# Antibody variants against flagellar basal-body rod protein FlgC

Target, FlgC from Rhodospirillales: MDFASTLGVSASGMDAQSQRLRVIAENLANQDTTGSTPGADPYRRKTITFSEALNDETGASEVGVERIGRDERYFETRFDPSHPAANAQGYVKIANVDSMVEMTDMREAERSYTANLNTMQTTRTMLSRTLDLLK

Starting Fv, with heavy (HC) and light (LC) chains each numbered sequentially: VH: EVQLVESGGGLVQPGGSLRLSCAASGFTFSKYDMNWVRQAPGKGLEWVSWISNDGSSTYYADSVKGRFTISRDNAKNSLSLQMNSLRDEDTAVYYCARAFGGGTYGLIQVWGQGTTVTVSS VL: DIQMTQSPSSVSASVGDRVTITCRASQGIGFYLAWYQQKPGKAPKFLIYAHLPLQSGVPSRFSGSGSGTDFTLTISSLQPEDFATYYCLQIESSPYTFGGGTKVEIK

In silico complex, binder last:
Amino acid sequence: MDFASTLGVSASGMDAQSQRLRVIAENLANQDTTGSTPGADPYRRKTITFSEALNDETGASEVGVERIGRDERYFETRFDPSHPAANAQGYVKIANVDSMVEMTDMREAERSYTANLNTMQTTRTMLSRTLDLLK
Amino acid sequence: EVQLVESGGGLVQPGGSLRLSCAASGFTFSKYDMNWVRQAPGKGLEWVSWISNDGSSTYYADSVKGRFTISRDNAKNSLSLQMNSLRDEDTAVYYCARAFGGGTYGLIQVWGQGTTVTVSS
Amino acid sequence: DIQMTQSPSSVSASVGDRVTITCRASQGIGFYLAWYQQKPGKAPKFLIYAHLPLQSGVPSRFSGSGSGTDFTLTISSLQPEDFATYYCLQIESSPYTFGGGTKVEIK
């Protein structure tokens, strides 16, 4: 059962980090996304939070996505009076995405995903060798 | 709406110099890392240079290091590439290229239409 | 420097075909690979970052997969507007390097 719990934990970690990567990618892709009508809000940064849950079958603590939320910080603006989303004063709201923060998060998510993948591959190899020995 | 317009290309002799410019509009220029990418006639794409959103850091391809200087003027929404000691192999279409934002380096989202540089004796 | 080996160099295909393009990095680059489409006489266009759809407007028939050293771009059902040259680009470390390109041609 050590193999089963390790595979389960690694799989949950990979899934969590894959969802984190998707959130980060969406934020980066929408840094330039504005509203479409005067004064409309632009894209609002997504956030992700994780939780741990016990797997009753293995007794191991696994990770999952608890919530995908939105960042409530104020929007910055830029002067662009010809823009469809410009307010009466000529200002357009800018998405509250900081690409430096998103890229730092992306690097961390990639590292964590790769660590879980390596653990899963090693565990599968050890399981295969153990099964061969039992023949 | 987002536009990058390159200028300054032309014919130059080996050893000569050119300065390319890129005018940016439709976005907050100072939030974005910028790149230059080139493409020799009939050839593939080659990354040339990168500059951070605030202009504090730069990277160069080995083939141009020491000869080319990337710079930006965030007050004028312009990117520049000073090219010195030009060689025949520098002949290419040069693209101004915007990344997804600051800290996204060479992850290019938006391309200009390019300006042609021909180095020929 | 990280070398990007892109294959095939060209592929001849018909509308409706599934087309697969690969890039191999000379060392691990994590997920730090982007795909670009270029039509003759035009600037390149961004398609996909690794396996992630980073912006709207890219048709769902384009998909990416892979990590580490081996990456794949798949066009599930080729359309007339997809005949172009496709490039991968690694952005793990400078100098950032493109693959040699894959030309998708009408059969």

All structures and outcomes here came from prediction, not from measurements of binding.

## Step 1: HC Y32F/F100L

HC Tyr32 in CDR-H1 hydrogen-bonded to target Asp32, while HC Phe100 in CDR-H3 grazed target Leu28 and Gln31. The pair was predicted to be beneficial and became the running best.

HC Phe32 rested against target Gln31, which also gained hydrogen bonds to HC Gln109 and the HC Leu100 backbone. The leucine packed against target Leu28 and Met103. It may have fitted this nonpolar patch better than a ring, though neither swap was tested alone.

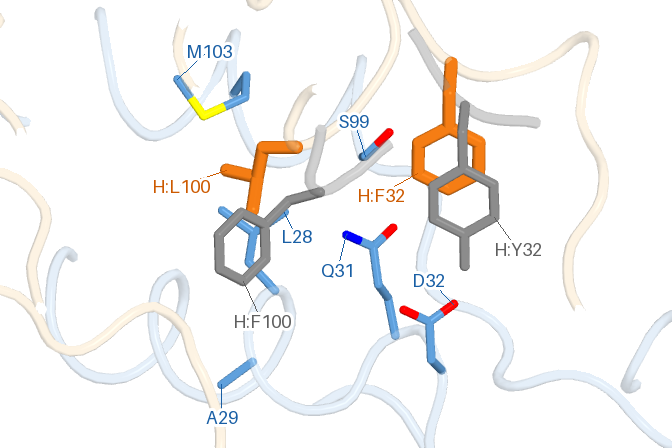
HC Y32F/F100L, with old side chains gray, new ones orange, and target residues, including Leu28, Gln31 and Met103, blue. Only one of the repeated predictions is pictured each time, with dashes for its possible hydrogen bonds; a bond that most other predictions lack is treated as absent in the text.

## Step 2: HC R98W

HC Arg98 in CDR-H3 formed a salt bridge with target Asp32. Tryptophan brought a large predicted loss. The antibody could no longer be placed with confidence, probably because a bulky, uncharged ring could not replace the charge pair.

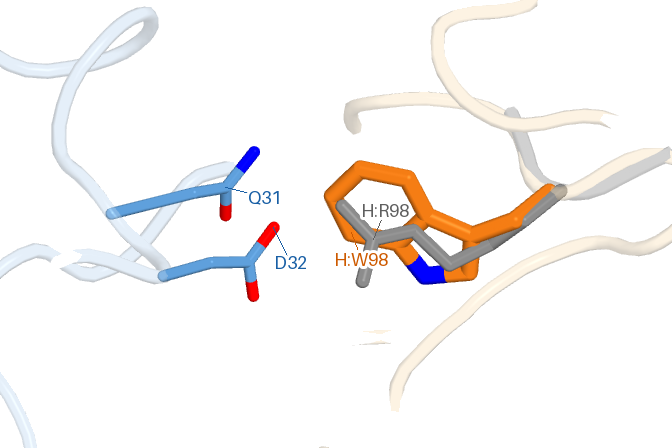
HC R98W overlaid on the earlier pose, near target Gln31 and Asp32.

## Step 3: HC G101I

HC Gly101 in CDR-H3 lightly touched target Ser99. The swap was predicted to be deleterious. Isoleucine reached target Leu28, Ser99 and Met103, but HC Leu100 lost target Met103 and LC Leu52 lost target Met106. The added bulk apparently displaced existing packing.

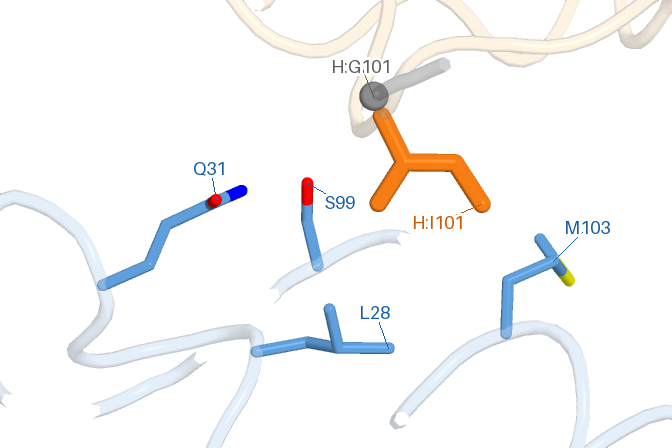
HC G101I with target Leu28, Ser99 and Met103.

## Step 4: HC N53H

HC Asn53 in CDR-H2 brushed target Met100. Histidine was predicted to be neutral and was not kept. Its contact was equally faint, suggesting that little depended on either polar side chain.

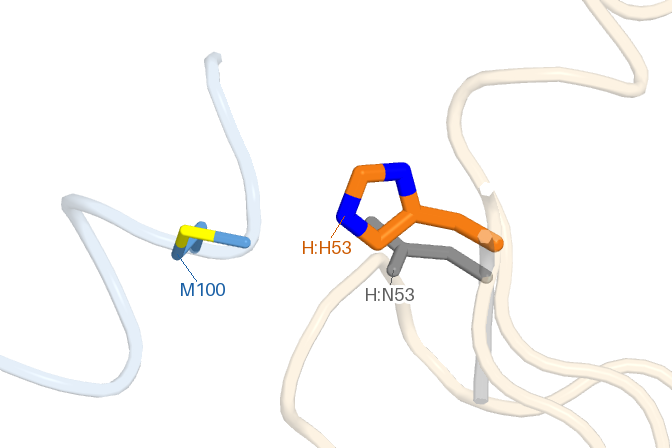
HC N53H beside target Met100.

## Step 5: HC T104F

HC Thr104 in CDR-H3 lay against target Met103. The prediction was essentially unchanged, and the running best stood. Phenylalanine met the same methionine, so its larger surface seemed to add nothing useful.

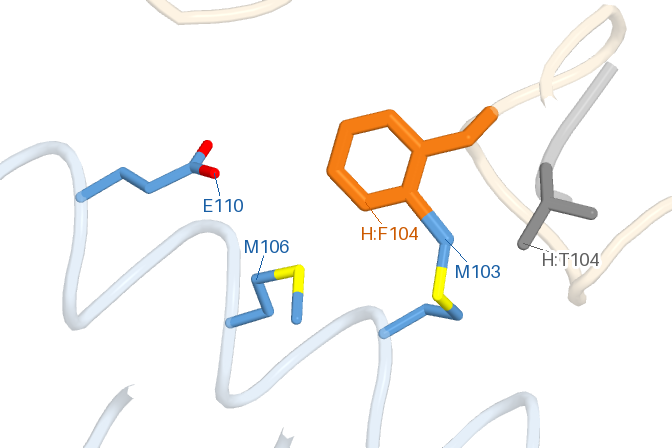
HC T104F with target Met103, Met106 and Glu110.

## Step 6: HC L100A / LC S56N

HC Leu100 contacted target Leu28, Met103 and Gln31, while LC Ser56 in CDR-L2 grazed target Ala29. A large predicted loss followed, with no reliable pose. Alanine was probably too short to cover the nonpolar patch, although the LC swap may have contributed.

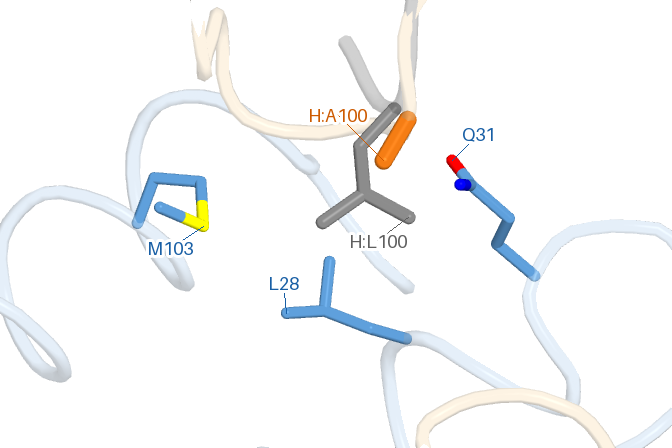
HC L100A overlaid on the earlier pose, near target Leu28, Gln31 and Met103.

## Step 7: HC Q109T / LC L52E

HC Gln109 in CDR-H3 hydrogen-bonded to target Gln31, and LC Leu52 in CDR-L2 sat against target Leu21, Ala25 and Met106. Together the swaps were predicted to be strongly deleterious, and the complex could not be modelled confidently. Placing a carboxylate among nonpolar side chains was a plausible cause, but its effect was not isolated.

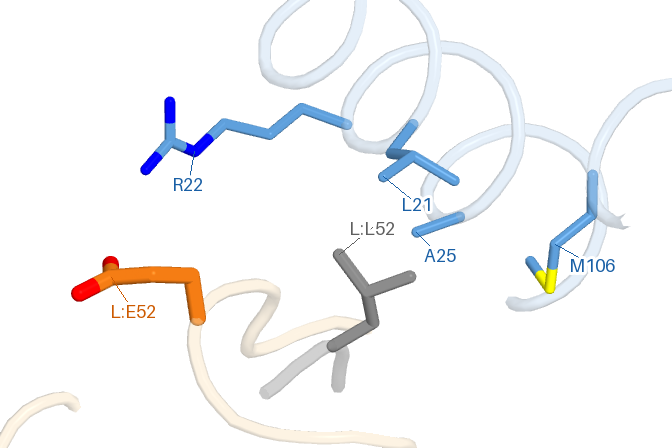
LC L52E overlaid on the earlier pose, near target Leu21, Ala25 and Met106.

## Step 8: HC G103E / LC S56D

The backbone of HC Gly103 in CDR-H3 hydrogen-bonded to target Arg107, and LC Ser56 just reached target Ala29. The result was a predicted loss.

HC Glu103 kept the backbone bond, packed against target Arg107 and formed salt bridges with it and target Arg111. LC Asp56 skimmed target Ala29 and Asn30. These contacts did not explain the loss; stripping water from the new charges or giving up glycine's flexibility may have been costly.

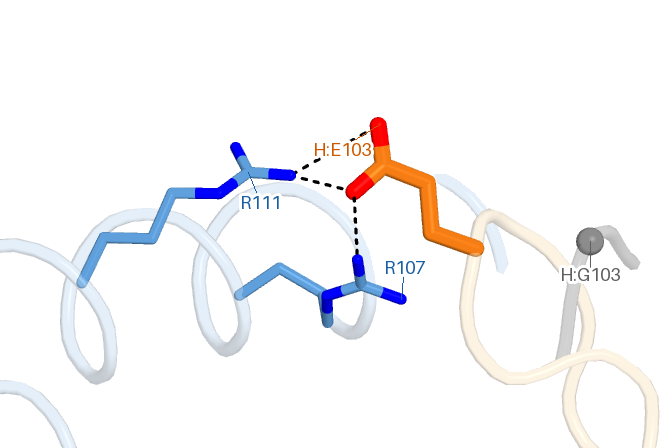
HC G103E with target Arg107 and Arg111, the earlier binder overlaid on the new pose.

## Step 9: HC G26Q/G101Y

HC Gly26 in CDR-H1 made a backbone hydrogen bond to target Arg78, and HC Gly101 lay at the edge of target Ser99. The predicted loss was large, leaving no trustworthy pose. Tyrosine may have crowded the interface as isoleucine seemed to in step 3, though either glycine could have mattered.

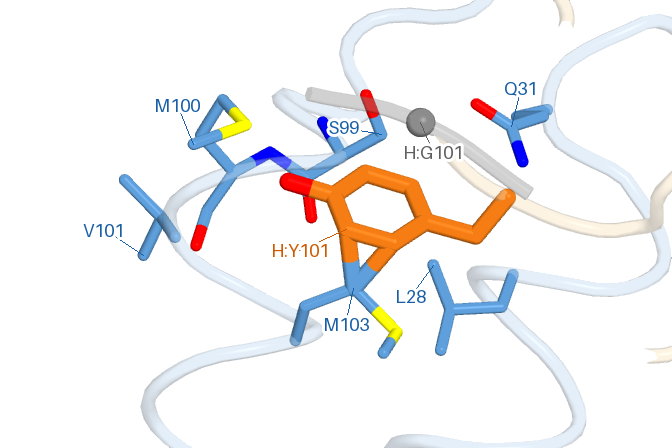
HC G101Y with target Leu28, Gln31, Ser99 and Met103.

## Step 10: HC A99G / LC L54F

HC Ala99 in CDR-H3 had no consistent target contact, whereas LC Leu54 in CDR-L2 nestled against target Ala25, Leu28 and Met106. This combination was predicted to be deleterious.

LC Phe54 lost target Leu28, and LC Leu52 traded target Met106 for Arg22. HC Leu100 lost target Met103, and HC Gly26 its bond to target Arg78. The ring may have shifted the fit, or the glycine loosened CDR-H3.

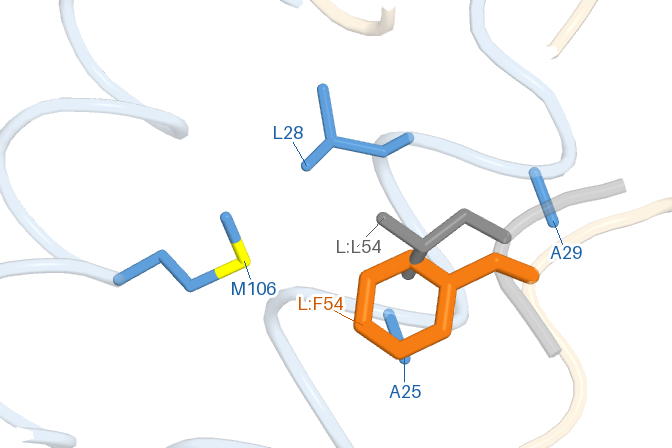
LC L54F with target Ala25, Leu28, Ala29 and Met106.

## Step 11: LC Y32S

In the running best, LC Tyr32 in CDR-L1 made only glancing contact with target Arg107. Serine gave a predicted gain and was carried forward. It had no steady contact itself, but the HC Gly102 backbone gained a hydrogen bond to target Ser99. Removing the ring perhaps gave CDR-H3 room to settle.

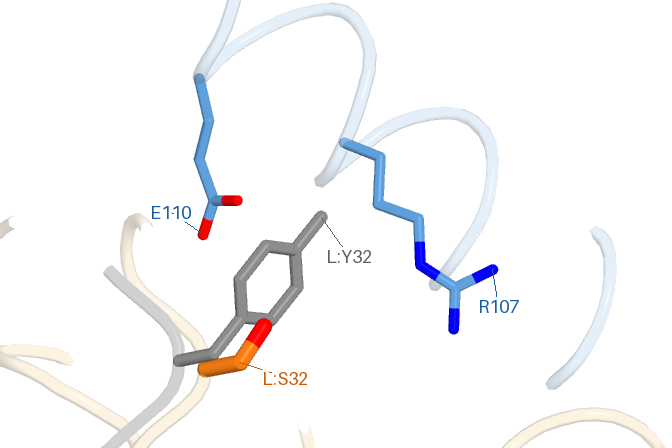
LC Y32S near target Arg107 and Glu110.

## Step 12: HC L100H/Y105Q

HC Leu100 packed against target Leu28 and Met103, while HC Tyr105, also in CDR-H3, had no regular target partner. The pair was predicted to be strongly deleterious.

HC His100 kept target Leu28 and the backbone bond to target Gln31 but lost Met103; LC Phe31 picked up target Tyr113. A polar ring probably suited the patch poorly, although HC Tyr105 might also have supported the loop.

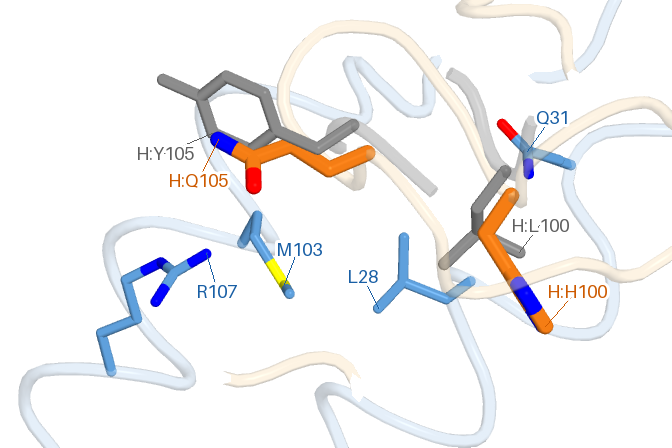
HC L100H/Y105Q with target Leu28, Gln31, Met103 and Arg107.

## Step 13: HC L107F / LC L54F

HC Leu107 in CDR-H3 rested on target Met103, and LC Leu54 on target Ala25, Leu28 and Met106. The two phenylalanines produced a predicted loss.

HC Phe107 only brushed target Arg107, and LC Phe54 kept just target Ala25. HC Gln109 bonded to the target Leu28 backbone and LC Gln55 met target Ala29, but HC Gly102 lost target Ser99 and LC Leu52 lost target Met106. As in step 10, a ring seemed to fit less well than leucine.

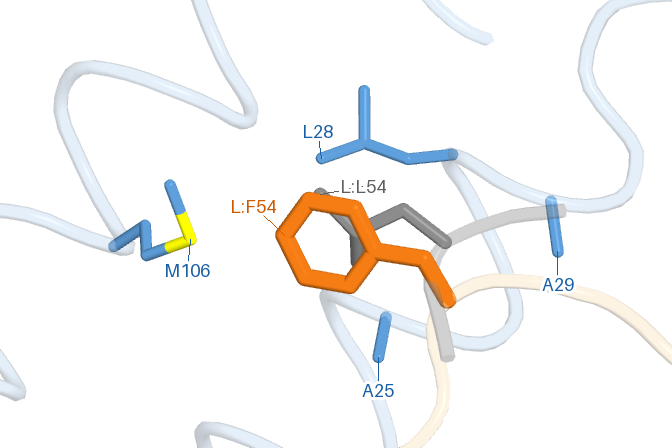
LC L54F beside target Ala25, Leu28, Ala29 and Met106.

## Step 14: HC L100Y/Q109Y

Both old residues hydrogen-bonded to target Gln31, HC Leu100 through its backbone while its side chain covered target Leu28 and Met103. The swaps led to a large predicted loss, and no dependable pose emerged. Two tyrosines may have been too bulky for this region.

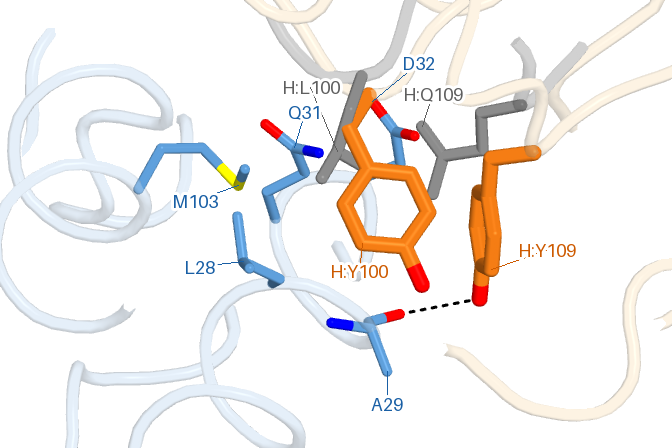
HC L100Y/Q109Y with target Leu28, Gln31, Asp32 and Met103.

## Step 15: LC L54R

LC Leu54 occupied the surface formed by target Ala25, Leu28 and Met106. Arginine was predicted to be strongly deleterious. It held no stable target contact, and this single swap suggested that the nonpolar site could not accommodate a long, charged side chain.

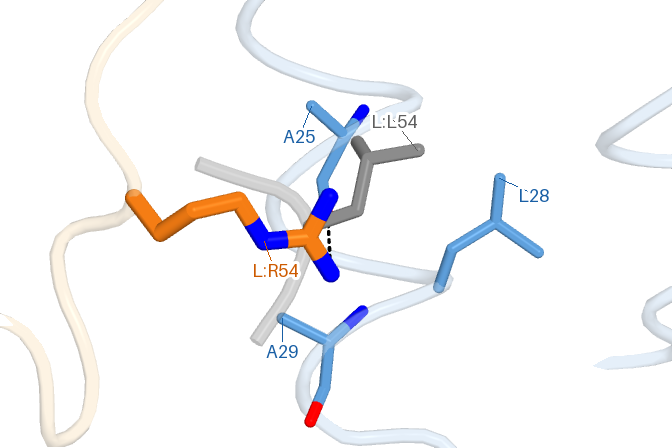
LC L54R with target Ala25, Leu28 and Ala29, the earlier binder overlaid on the new pose.

## Step 16: HC Q109N / LC S56L

HC Gln109 hydrogen-bonded to target Gln31, and LC Ser56 scarcely met target Ala29. Predicted to be beneficial, this pair became the running best.

LC Leu56 packed against target Ala29 and Asn30, while HC Asn109 had no lasting contact. HC Asn53 settled on target Met100, and LC Phe31 on target Tyr113. The backbone bonds from HC Leu100 and Gly102 disappeared, as did the packing of HC Thr104. Broader nonpolar contact may have outweighed these losses, but neither swap could be credited alone.

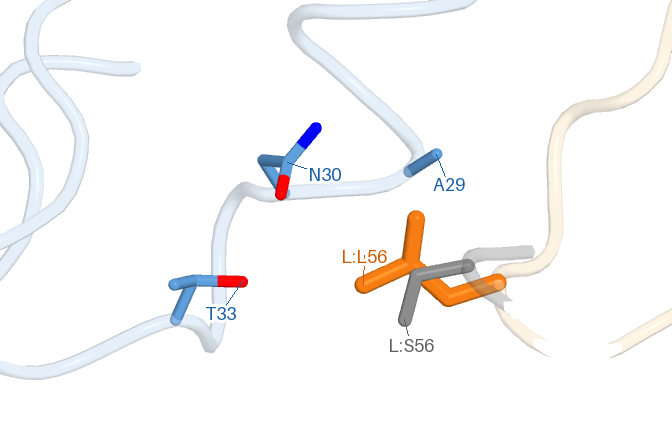
LC S56L with target Ala29, Asn30 and Thr33.

## Step 17: HC D33L/R98K

HC Asp33 in CDR-H1 grazed target Met100, and HC Arg98 paired with target Asp32. The outcome was a large predicted loss.

Neither new residue engaged the target consistently, and HC Val2, Gly26 and Lys31 lost target Asp32, Arg78 and Glu76, respectively. Lysine kept the charge but perhaps lacked arginine's reach and hydrogen-bonding geometry; the leucine may also have contributed.

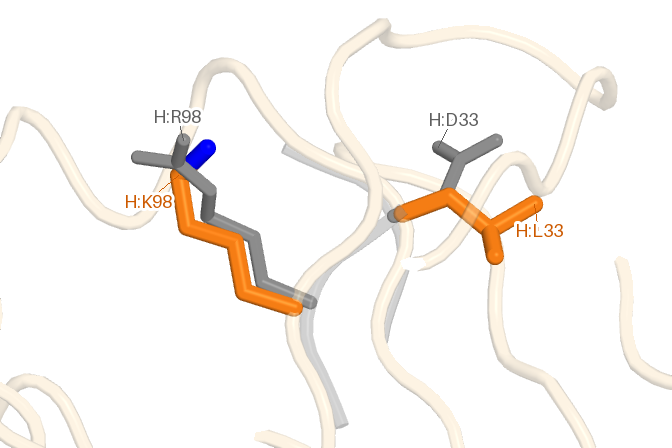
HC D33L/R98K, the earlier binder overlaid on the new pose.

## The final design: HC Y32F/F100L/Q109N / LC Y32S/S56L

The variant from step 16 ranked best overall, with a confidently modelled interface and a large predicted gain over the start.

Final sequence: VH: EVQLVESGGGLVQPGGSLRLSCAASGFTFSKFDMNWVRQAPGKGLEWVSWISNDGSSTYYADSVKGRFTISRDNAKNSLSLQMNSLRDEDTAVYYCARALGGGTYGLINVWGQGTTVTVSS VL: DIQMTQSPSSVSASVGDRVTITCRASQGIGFSLAWYQQKPGKAPKFLIYAHLPLQLGVPSRFSGSGSGTDFTLTISSLQPEDFATYYCLQIESSPYTFGGGTKVEIK

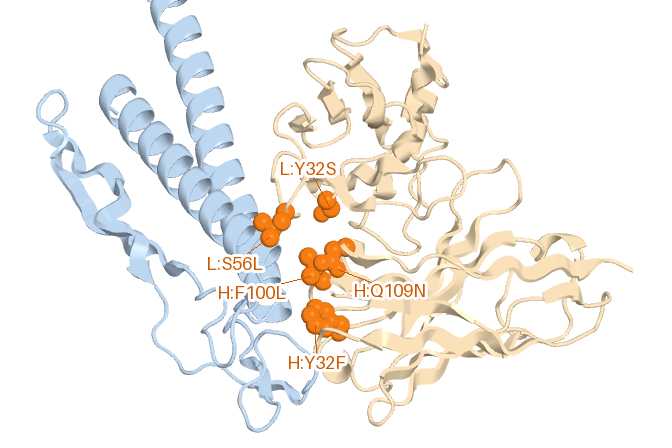
The whole complex, with FlgC pale blue, the antibody pale orange, and side chains differing from the start as orange spheres.

## What FlgC wanted from a binder

The predictions favored medium-sized nonpolar side chains against the target's helices: HC Leu100 on target Ser99 and Met103, LC Leu52 and Leu54 across target Leu21, Ala25, Leu28 and Met106, and LC Leu56 on target Ala29 and Asn30. They also favored HC Arg98 opposite the target's loop residue Asp32, glycine at HC 101, and serine over tyrosine at LC 32.

They disfavored charge on the nonpolar patch, rings in place of its leucine partners, bulk at HC 101 and replacement of HC Arg98, though much of this evidence came from paired swaps. Extra contacts, even salt bridges, did not guarantee a predicted gain.